Interviewer: The target is a DNA-binding response regulator from Pseudomonas, possibly just one domain of it. The site offers greasy helical side chains bordered by polar, charged loops. How does a small binder cover the first while accommodating the second?

The target sequence is: MQESGAVMAPVPFVMTWGIVLKDVLIVDDHPVIRGALRLICQNEAFTHIRDAGGTADARALIKECAPDLVILDLVMNGFDGLDLLVWIMAQFPECSVLVFTSQDAQHFCNRCISAGARGFVTKKSDLKELTKAIQALKSGYAYFPQMSVRLDFQQRSEQQALESLSARELSILRMLAMGMRGKDIAESLFLSPKTVSTYKTRLLEKLGLKSLVGLSEFAKRNHL

The starting minibinder is: QSFEIIFRLIAQFLHLLGPEERKNLTEDQKSVFRQFFKEFKKENGGKDSSNISFDEFIELISQ

Modelled complex:
């Protein structure tokens, strides 16, 4: 598909080649966020805009027609968005992924970079950062925040522990912070209650904590 | 986590959109924003039976 609106100036390099992303998929479980992102993408000259409220629907849409860009929230039914990011990059490596999430960059940005994401914007920042990120990706650049780490030793140790957790472990940890009981966590993740109990024990060991209250407080102070 | 973060983003978005672009929103698009505001008021102890027009919502966030 050729952009008919391209204007050729006598510039040796890039003007006609800078528009490489035309098909976008928005994946976020908040309908109002999907609505706003669709309008932002319309203003950024995407010609085909799709959205999904969950990872199962997102996978189906990507298989039907691989988008050029996925704008992706990490938190959907726990951290299903992390698993989706990994799956996209393994199955559709030409796809660009821009993470747009309420999660802190200092805890998740490196993990997303390692998985192959092309950008990361937190929902806590000014909205103009998102439009800058979209524009950078359209120009062939990555967009990641500058992370100034001014943590004491304990905070660095907790960050390292979080980076060692699987998406499933992170999901259970977040659900505990939300006050969910093990039975309800098991139902939400399609696990047995015994399996959830095993994950709780593993989390206590990995995080060096002694109680469920400790797990919940750990998750809350790390903004999960 | 949390309606406050999402509310701030949506307010920023609608504020940036401007009056002409707001006129061009479809009723389906406006309905999504109205439904969010209704749920936001309910979660913050407000009256959930309050009907609010899209224009009234825009006025509230523009202050």
């Amino acid at each position: 598909m050729q952009e008919s609106g391209a204007v050729m100036a006598p510039v040796p390099f890039v003007m006609t080649w800078g528009i490489v992303l035309k098909d976008v998929l928005i994946v976020d479980d908040h309908p109002v966020i999907r609505g706003a992102l669709r309008l932002i993408c319309q203003n950024e000259a995407f010609t085909h805009i799709r959205d999904a409220g969950g990872t199962a629907d997102a996978r189906a849409l990507i298989k039907e027609c691989a988008p050029d860009l996925v704008i992706l929230d990490l938190v959907m039914n726990g951290f299903d968005g992390l698993d989706l990011l990994v799956w996209i990059m393994a199955q559709f490596p030409e796809c660009s992924v821009l993470v747009f999430t309420s999660q802190d960059a200092q805890h998740f940005c490196n993990r997303c970079i390692s998985a192959g994401a092309r950008g990361f914007v937190t929902k806590k920042s000014d909205l103009k950062e998102l439009t800058k990120a979209i524009q950078a990706l359209k120009s062939g650049y990555a967009y990641f925040p500058q992370m100034s780490v001014r943590l004491d030793f304990q905070q660095r140790s907790e960050q390292q522990a979080l980076e060692s957790l699987s998406a499933r472990e992170l999901s259970i940890l977040r659900m505990l912070a939300m006050g969910m009981r093990g039975k309800d966590i098991a139902e939400s993740l399609f696990l047995s209650p015994k399996t959830v109990s095993t994950y709780k024990t593993r989390l206590l060991e990995k995080l060096g904590l002694k109680s469920l209250v400790g797990l919940s407080e750990f998750a809350k102070r790390n903004h999960l | 986590q949390s309606f406050e973060i999402i509310f701030r983003l949506i307010a920023q978005f609608l504020h940036l959109l401007g009056p002409e672009e707001r006129k061009n929103l479809t009723e389906d698009q406006k309905s999504v924003f109205r439904q969010f505001f209704k749920e936001f008021k309910k979660e913050n102890g407000g009256k959930d039976s309050s009907n609010i027009s899209f224009d009234e919502f825009i006025e509230l966030i523009s202050q």

Designer: It begins with two helices. On the binder's first helix, L9 and F13 meet hydrophobic target residues, while R8 and Q12 hydrogen bond to the target's backbone. Its third helix gathers around target V32, and its loop residue L25 rests on target L39. All the structures and binding outcomes here come from computation, not measurement.

Interviewer: Each trial is compared with the baseline, the best design so far. Does S2R improve binding to the target?

Designer: No, it's predicted to be roughly neutral. Binder S2, early in the first helix, has no steady contact, whereas arginine forms a salt bridge with target D29 and lies against target H30. But the pose shifts, and among other rearrangements binder I5, L9 and I10 lose contact with target K124, K123 and V32, respectively. Gains and losses may cancel. The baseline stays.

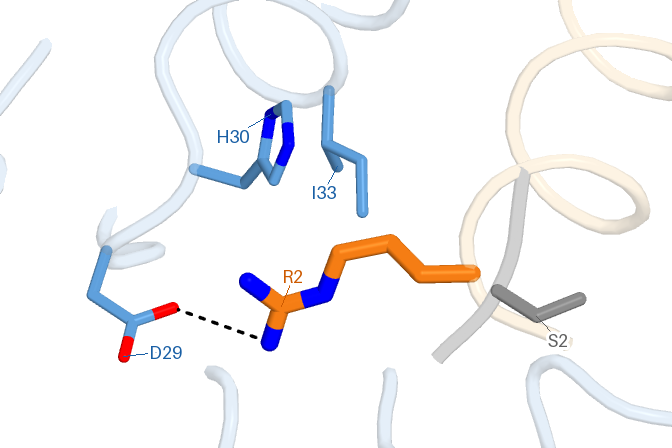
S2R near target D29, H30 and I33, with the old binder laid onto the new pose, the old side chain gray, the new one orange and target residues blue. The close-ups each come from a single predicted structure, whose polar contacts are dashed; the discussion ignores those that don't recur across predictions.

Interviewer: Suppose L16M is introduced. What happens to binding?

Designer: It is predicted to improve. Leucine at this position on the first helix only grazes target L127, while methionine settles against it. Methionine is similarly hydrophobic but longer and unbranched, which probably lets it close the gap. L16M joins the baseline.

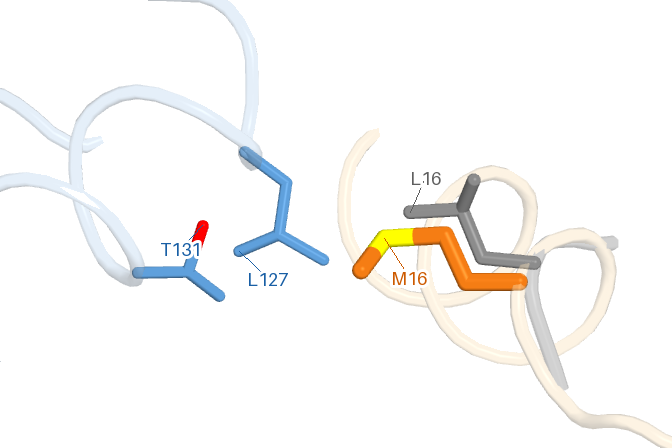
L16M with target L127 and T131.

Interviewer: Would Q12L/Q29D/V32A bind better or worse than the baseline?

Designer: Far worse, by prediction, and no reliable pose emerges. In the baseline, binder Q12 lies against target L127 and hydrogen bonds to its backbone, a bond leucine's side chain cannot make. On the third helix, binder Q29 skims target L39 and binder V32 meets the target's own V32. Aspartate puts a charge near a greasy surface, and alanine offers less to pack with. Any of these could contribute, and none is kept.

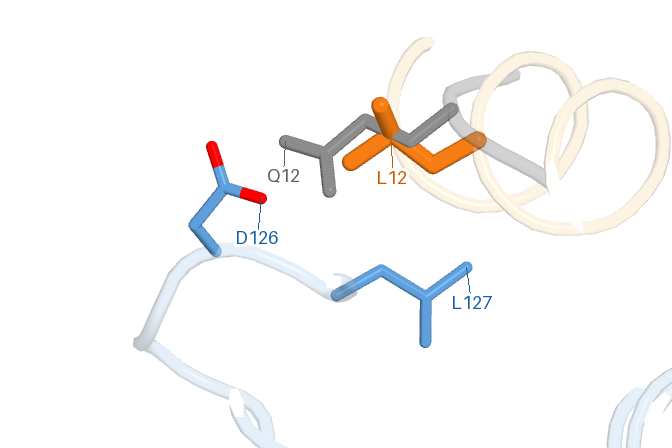
Q12L near target D126 and L127, with the variant laid onto the earlier design's pose.

Interviewer: Would F13I hurt the binder's grip?

Designer: Yes, it is expected to weaken binding. Binder F13, on the first helix, spans target A36, L39 and I40. Isoleucine keeps A36 and I40 and picks up target L127, but lets go of L39. The broad ring seems to cover this patch better than a shorter, branched side chain, so F13 stays.

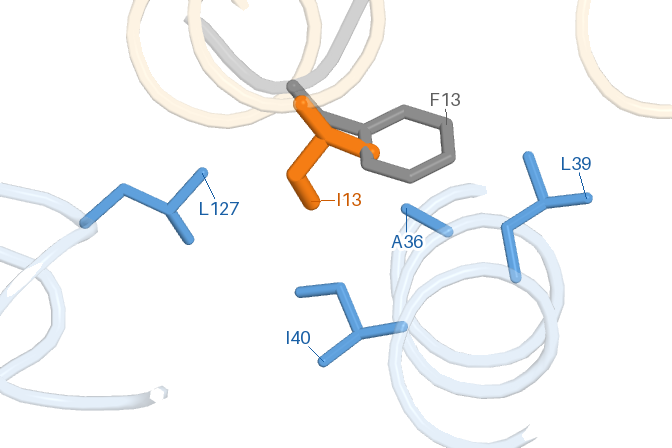
F13I with target A36, L39, I40 and L127.

Interviewer: Would swapping the baseline for the F36R variant improve our hit?

Designer: No, the prediction is a large setback. Binder F36, on the third helix, sits against target V32, and with arginine there is no dependable pose to inspect. A flexible, charged side chain is plausibly a poor substitute for a ring beside a valine. We keep F36.

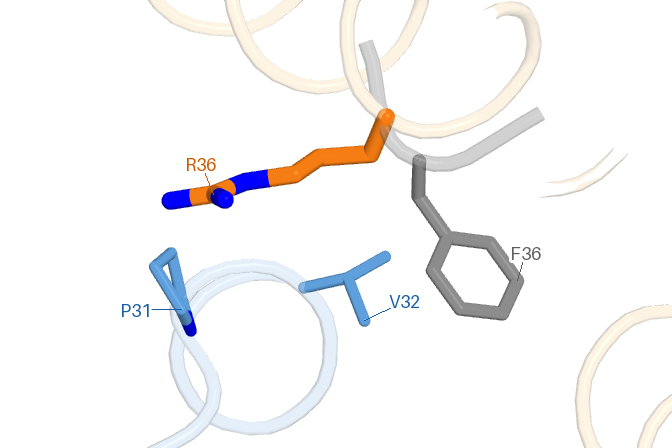
F36R near target P31 and V32, with the variant laid onto the earlier design's pose.

Interviewer: Is the binder improved by L9F/F13I/L25Y?

Designer: It appears not; modelled binding worsens. Binder L9 touches target F100, K123 and L127. Phenylalanine gives up K123 but spreads to target I33, A36, L37, I40 and L130. Meanwhile, isoleucine at binder position 13 again misses target L39, and tyrosine at position 25 loses the loop's hold on that same residue. F13I is unfavorable alone, so I can't assign L9F an effect of its own. Its wider reach doesn't rescue the combination, and the baseline stands.

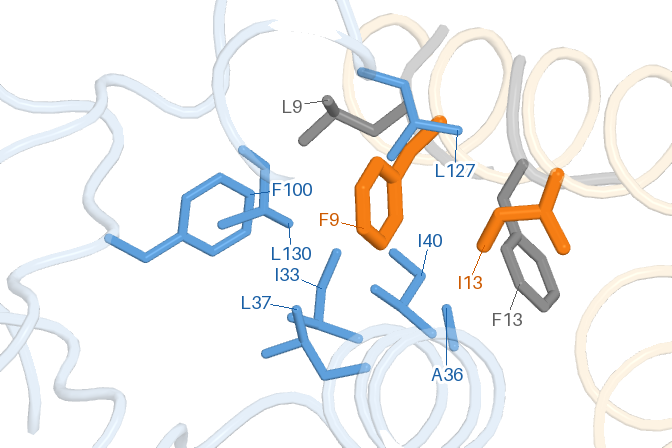
L9F and F13I with target I33, A36, L37, I40, F100, L127 and L130.

Interviewer: Does F36I improve binding?

Designer: No, it makes predicted binding far worse. As with arginine, the baseline's contact with target V32 gives way to a complex that can't be placed with confidence. Isoleucine is hydrophobic, so charge can't account for both results. I infer that the ring's size or shape matters, either against the target or in holding the binder's helices together. F36 remains.

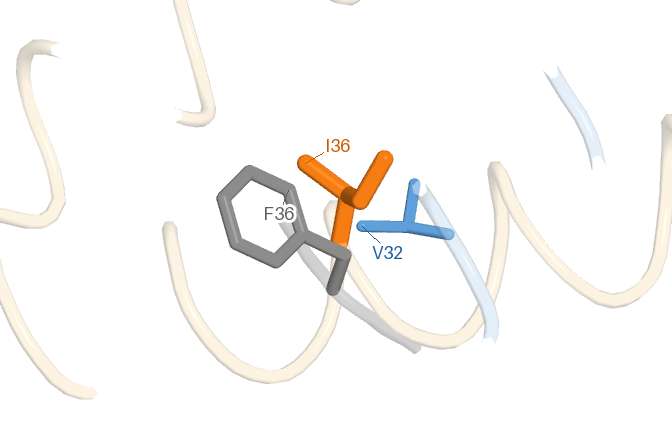
F36I near target V32, with the variant laid onto the earlier design's pose.

Interviewer: Suppose we introduce L9I/I10V/Q35E. What happens then?

Designer: Predicted binding improves greatly. At binder position 9, isoleucine keeps target K123 and L127 and trades target F100 for I33. At position 10, the smaller valine preserves the contact with target V32. Position 35, on the third helix, has no steady target contact as glutamine or glutamate. Branching closer to the backbone may fit position 9 more snugly, but these modest contact changes don't explain so large a gain, and no substitution is isolated. All three enter the baseline.

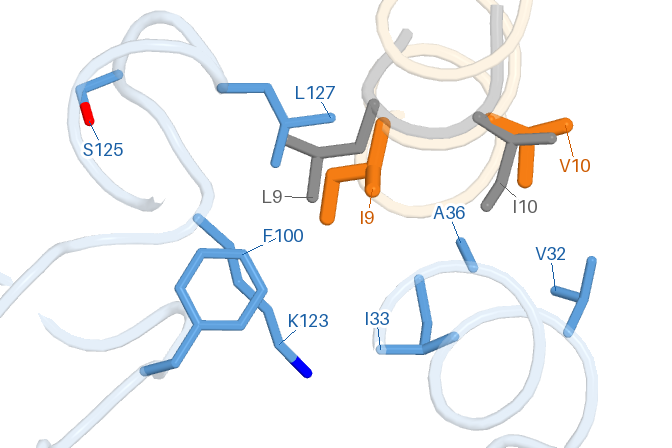
L9I and I10V with target V32, I33, A36, F100, K123, S125 and L127.

Interviewer: Would Q1K/I9V/F33H bind better or worse than that baseline?

Designer: Much worse, in the prediction. Binder Q1, at the chain's tip, touches target H30 and K123 and hydrogen bonds to target D73 and K123. Lysine holds none of these. Valine at position 9 keeps target I33 and K123 but no longer reaches L127. On the third helix, binder F33 lies against target V32 and L39, whereas the more polar histidine just brushes V32.

Binder Q29 also loses target L39, although binder I5 gains target S102. With losses at every substituted position, the blame can't be divided. The variant is dropped.

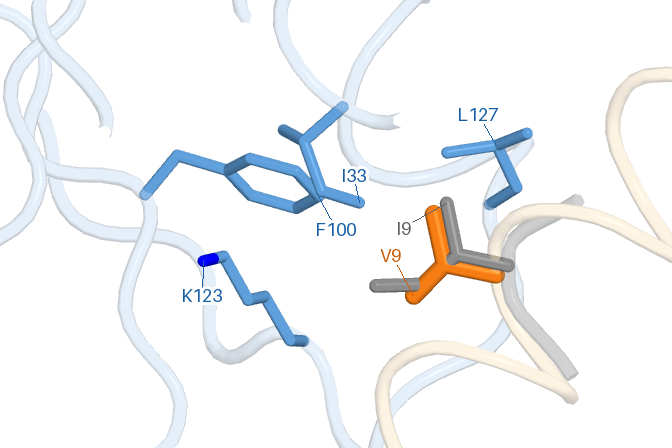
I9V with target I33, F100, K123 and L127.

Interviewer: Would I6T hurt the binder's grip?

Designer: No, it is predicted to improve it. Binder I6, on the first helix, touches target H30 and I33, and threonine keeps only I33. Around it, binder S2 gains a hydrogen bond to target H30 and binder I9 gains target F100, though binder F33 loses target L39. A smaller, more polar residue may suit this border between loop and helix, letting its neighbors settle closer. I6T is carried forward.

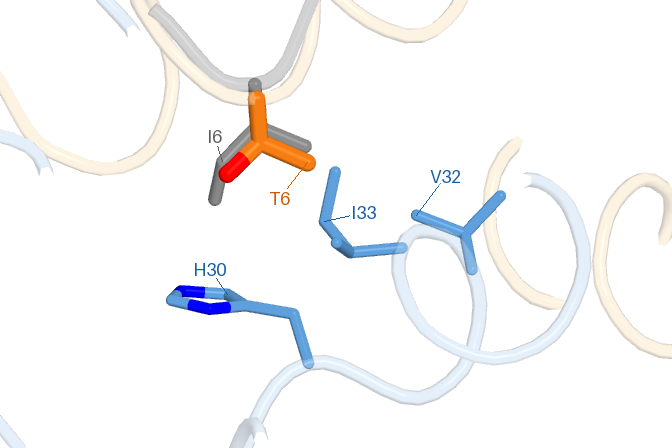
I6T with target H30, V32 and I33.

Interviewer: Would swapping in the D55E variant improve our hit?

Designer: No, it's computed to be a lateral change. Position 55 is on the binder's fifth helix, and neither acid makes steady contact with the target. Keeping the charge and adding a methylene away from the interface would be expected to matter little. The baseline keeps D55.

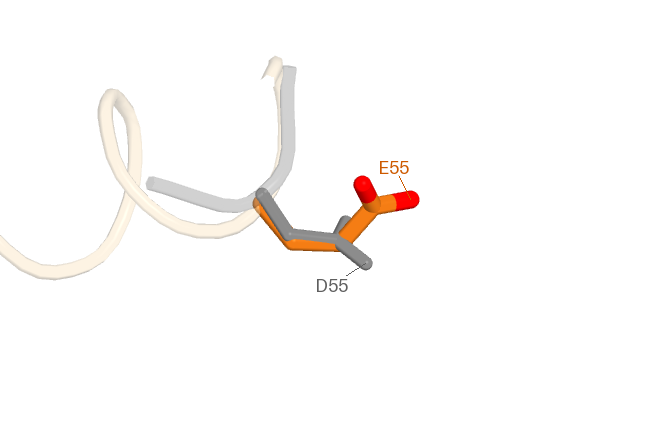
D55E, with no target residue close enough to be drawn.

Interviewer: Is the binder improved by I9T?

Designer: It appears not; predicted binding is about the same. Binder I9 now touches target I33, F100, K123 and L127, and threonine retains just I33 and F100. Elsewhere, binder I5 gains target S102 and binder T6 gains target H30, which may compensate. Threonine shares isoleucine's branching near the backbone, so shape may count for more here than being fully hydrophobic. I9 stays.

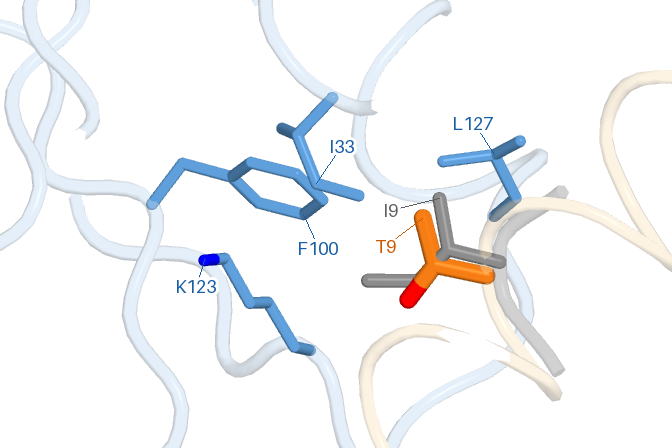
I9T with target I33, F100, K123 and L127.

Interviewer: Does F33W improve binding?

Designer: No, it makes modelled binding far worse. Binder F33 meets target V32 and A36 in this baseline, and so does tryptophan. The visible loss is between binder I9 and target L127, but I9T loses that too with little consequence, so the contacts don't explain the drop. Perhaps the larger ring strains the binder's own packing. We keep phenylalanine.

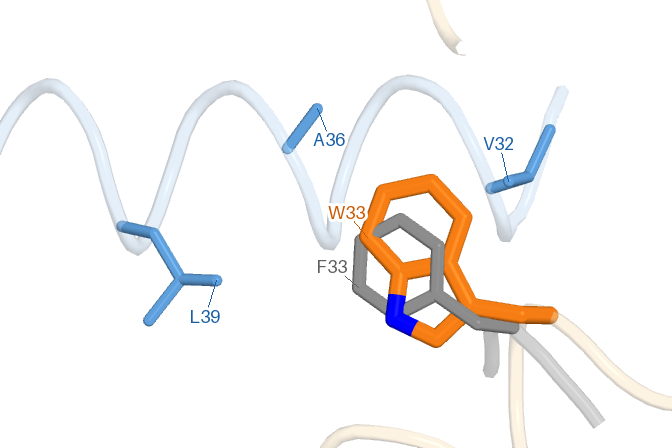
F33W with target V32, A36 and L39.

Interviewer: Suppose L25S goes into the binder. What happens?

Designer: Binding is predicted to weaken sharply. The loop's leucine rests on target L39, while the small, polar serine finds no steady partner. The effects spread: binder I5, V10 and F13 lose target K124, V32 and A36, respectively, even as binder T6 gains target V32 and binder V32 gains target G35 and L39. That suggests L25 helps seat the whole binder, and it stays.

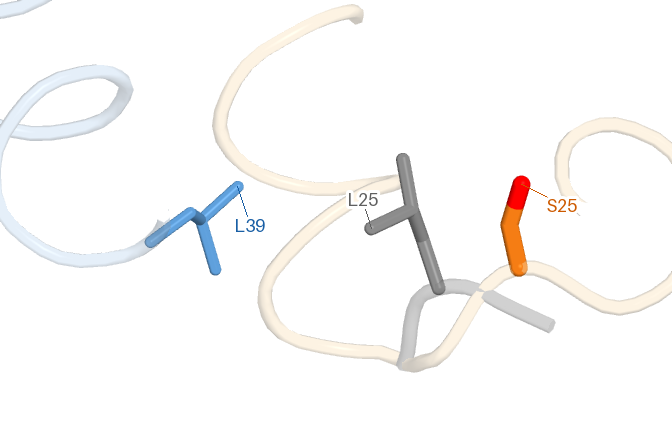
L25S with target L39.

Interviewer: Would S2R/E4M/S49K bind better or worse than the baseline?

Designer: Far worse, according to the prediction. Binder S2 now hydrogen bonds to target H30. Arginine only grazes that histidine, without the salt bridge it made earlier. Position 4 on the first helix and position 49 on the fourth have no steady target contact before or after. Binder I9 also loses target F100, and binder V32 loses target P31.

S2R may cost more now that serine has a bond to lose, but the other substitutions make the binder more positive and could affect its fold. The cause is unresolved, and none is kept.

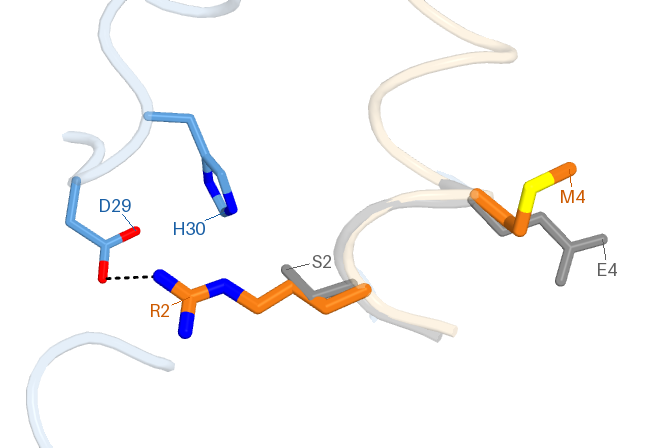
S2R and E4M with target D29 and H30.

Interviewer: Would L25Y alone hurt the binder's grip?

Designer: Yes, predicted binding weakens greatly. Like serine, tyrosine fails to keep the loop on target L39. Binder T6 gains a hydrogen bond to target H30 and packing with H30 and V32, but binder S2 loses its bond to H30, and binder I5 and V10 lose target K124 and V32. Since a smaller and a larger residue both fare badly, leucine's aliphatic shape is probably what fits. The baseline is unchanged.

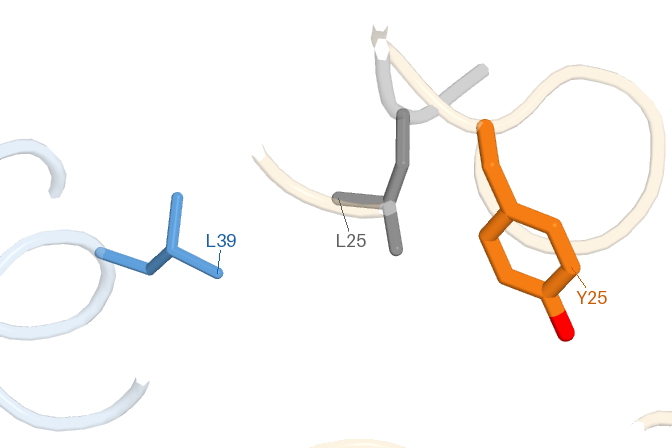
L25Y with target L39.

Interviewer: Which design comes out best overall?

Designer: The one carrying I6T/L9I/I10V/L16M/Q35E. It is predicted to bind far better than the starting design, with a confidently modelled interface.

Its sequence is: QSFEITFRIVAQFLHMLGPEERKNLTEDQKSVFREFFKEFKKENGGKDSSNISFDEFIELISQ

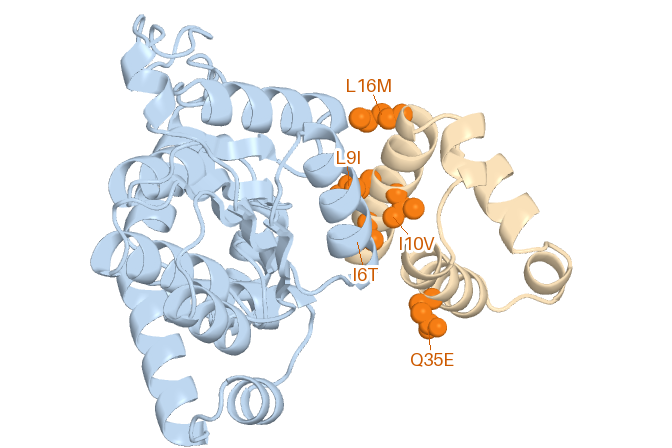
The whole final complex, with the target pale blue, the binder pale orange and the side chains that differ from the start as orange spheres.

Interviewer: What does this target want from a binder?

Designer: The predictions favor closely fitted hydrophobic side chains with small polar ones at the rim. On the binder's first helix, that means F13 across target A36, L39 and I40, methionine at 16 reaching target L127, and isoleucine or threonine at 9 against target I33 and F100. Near target H30, they favor threonine at 6, with S2 supplying a hydrogen bond. Binder Q12 bonds to the backbone of target L127, and binder V10 and V32 meet target V32, though their individual worth isn't isolated.

They also favor leucine at binder position 25 against target L39, and phenylalanines at 33 and 36 around target V32. Avoid trading the rings at 13 or 36 for isoleucine, putting arginine at 36, enlarging 33 to tryptophan, or replacing L25 with serine or tyrosine. And judge a new contact by the whole interface, since even a salt bridge can bring no predicted gain when other contacts slip.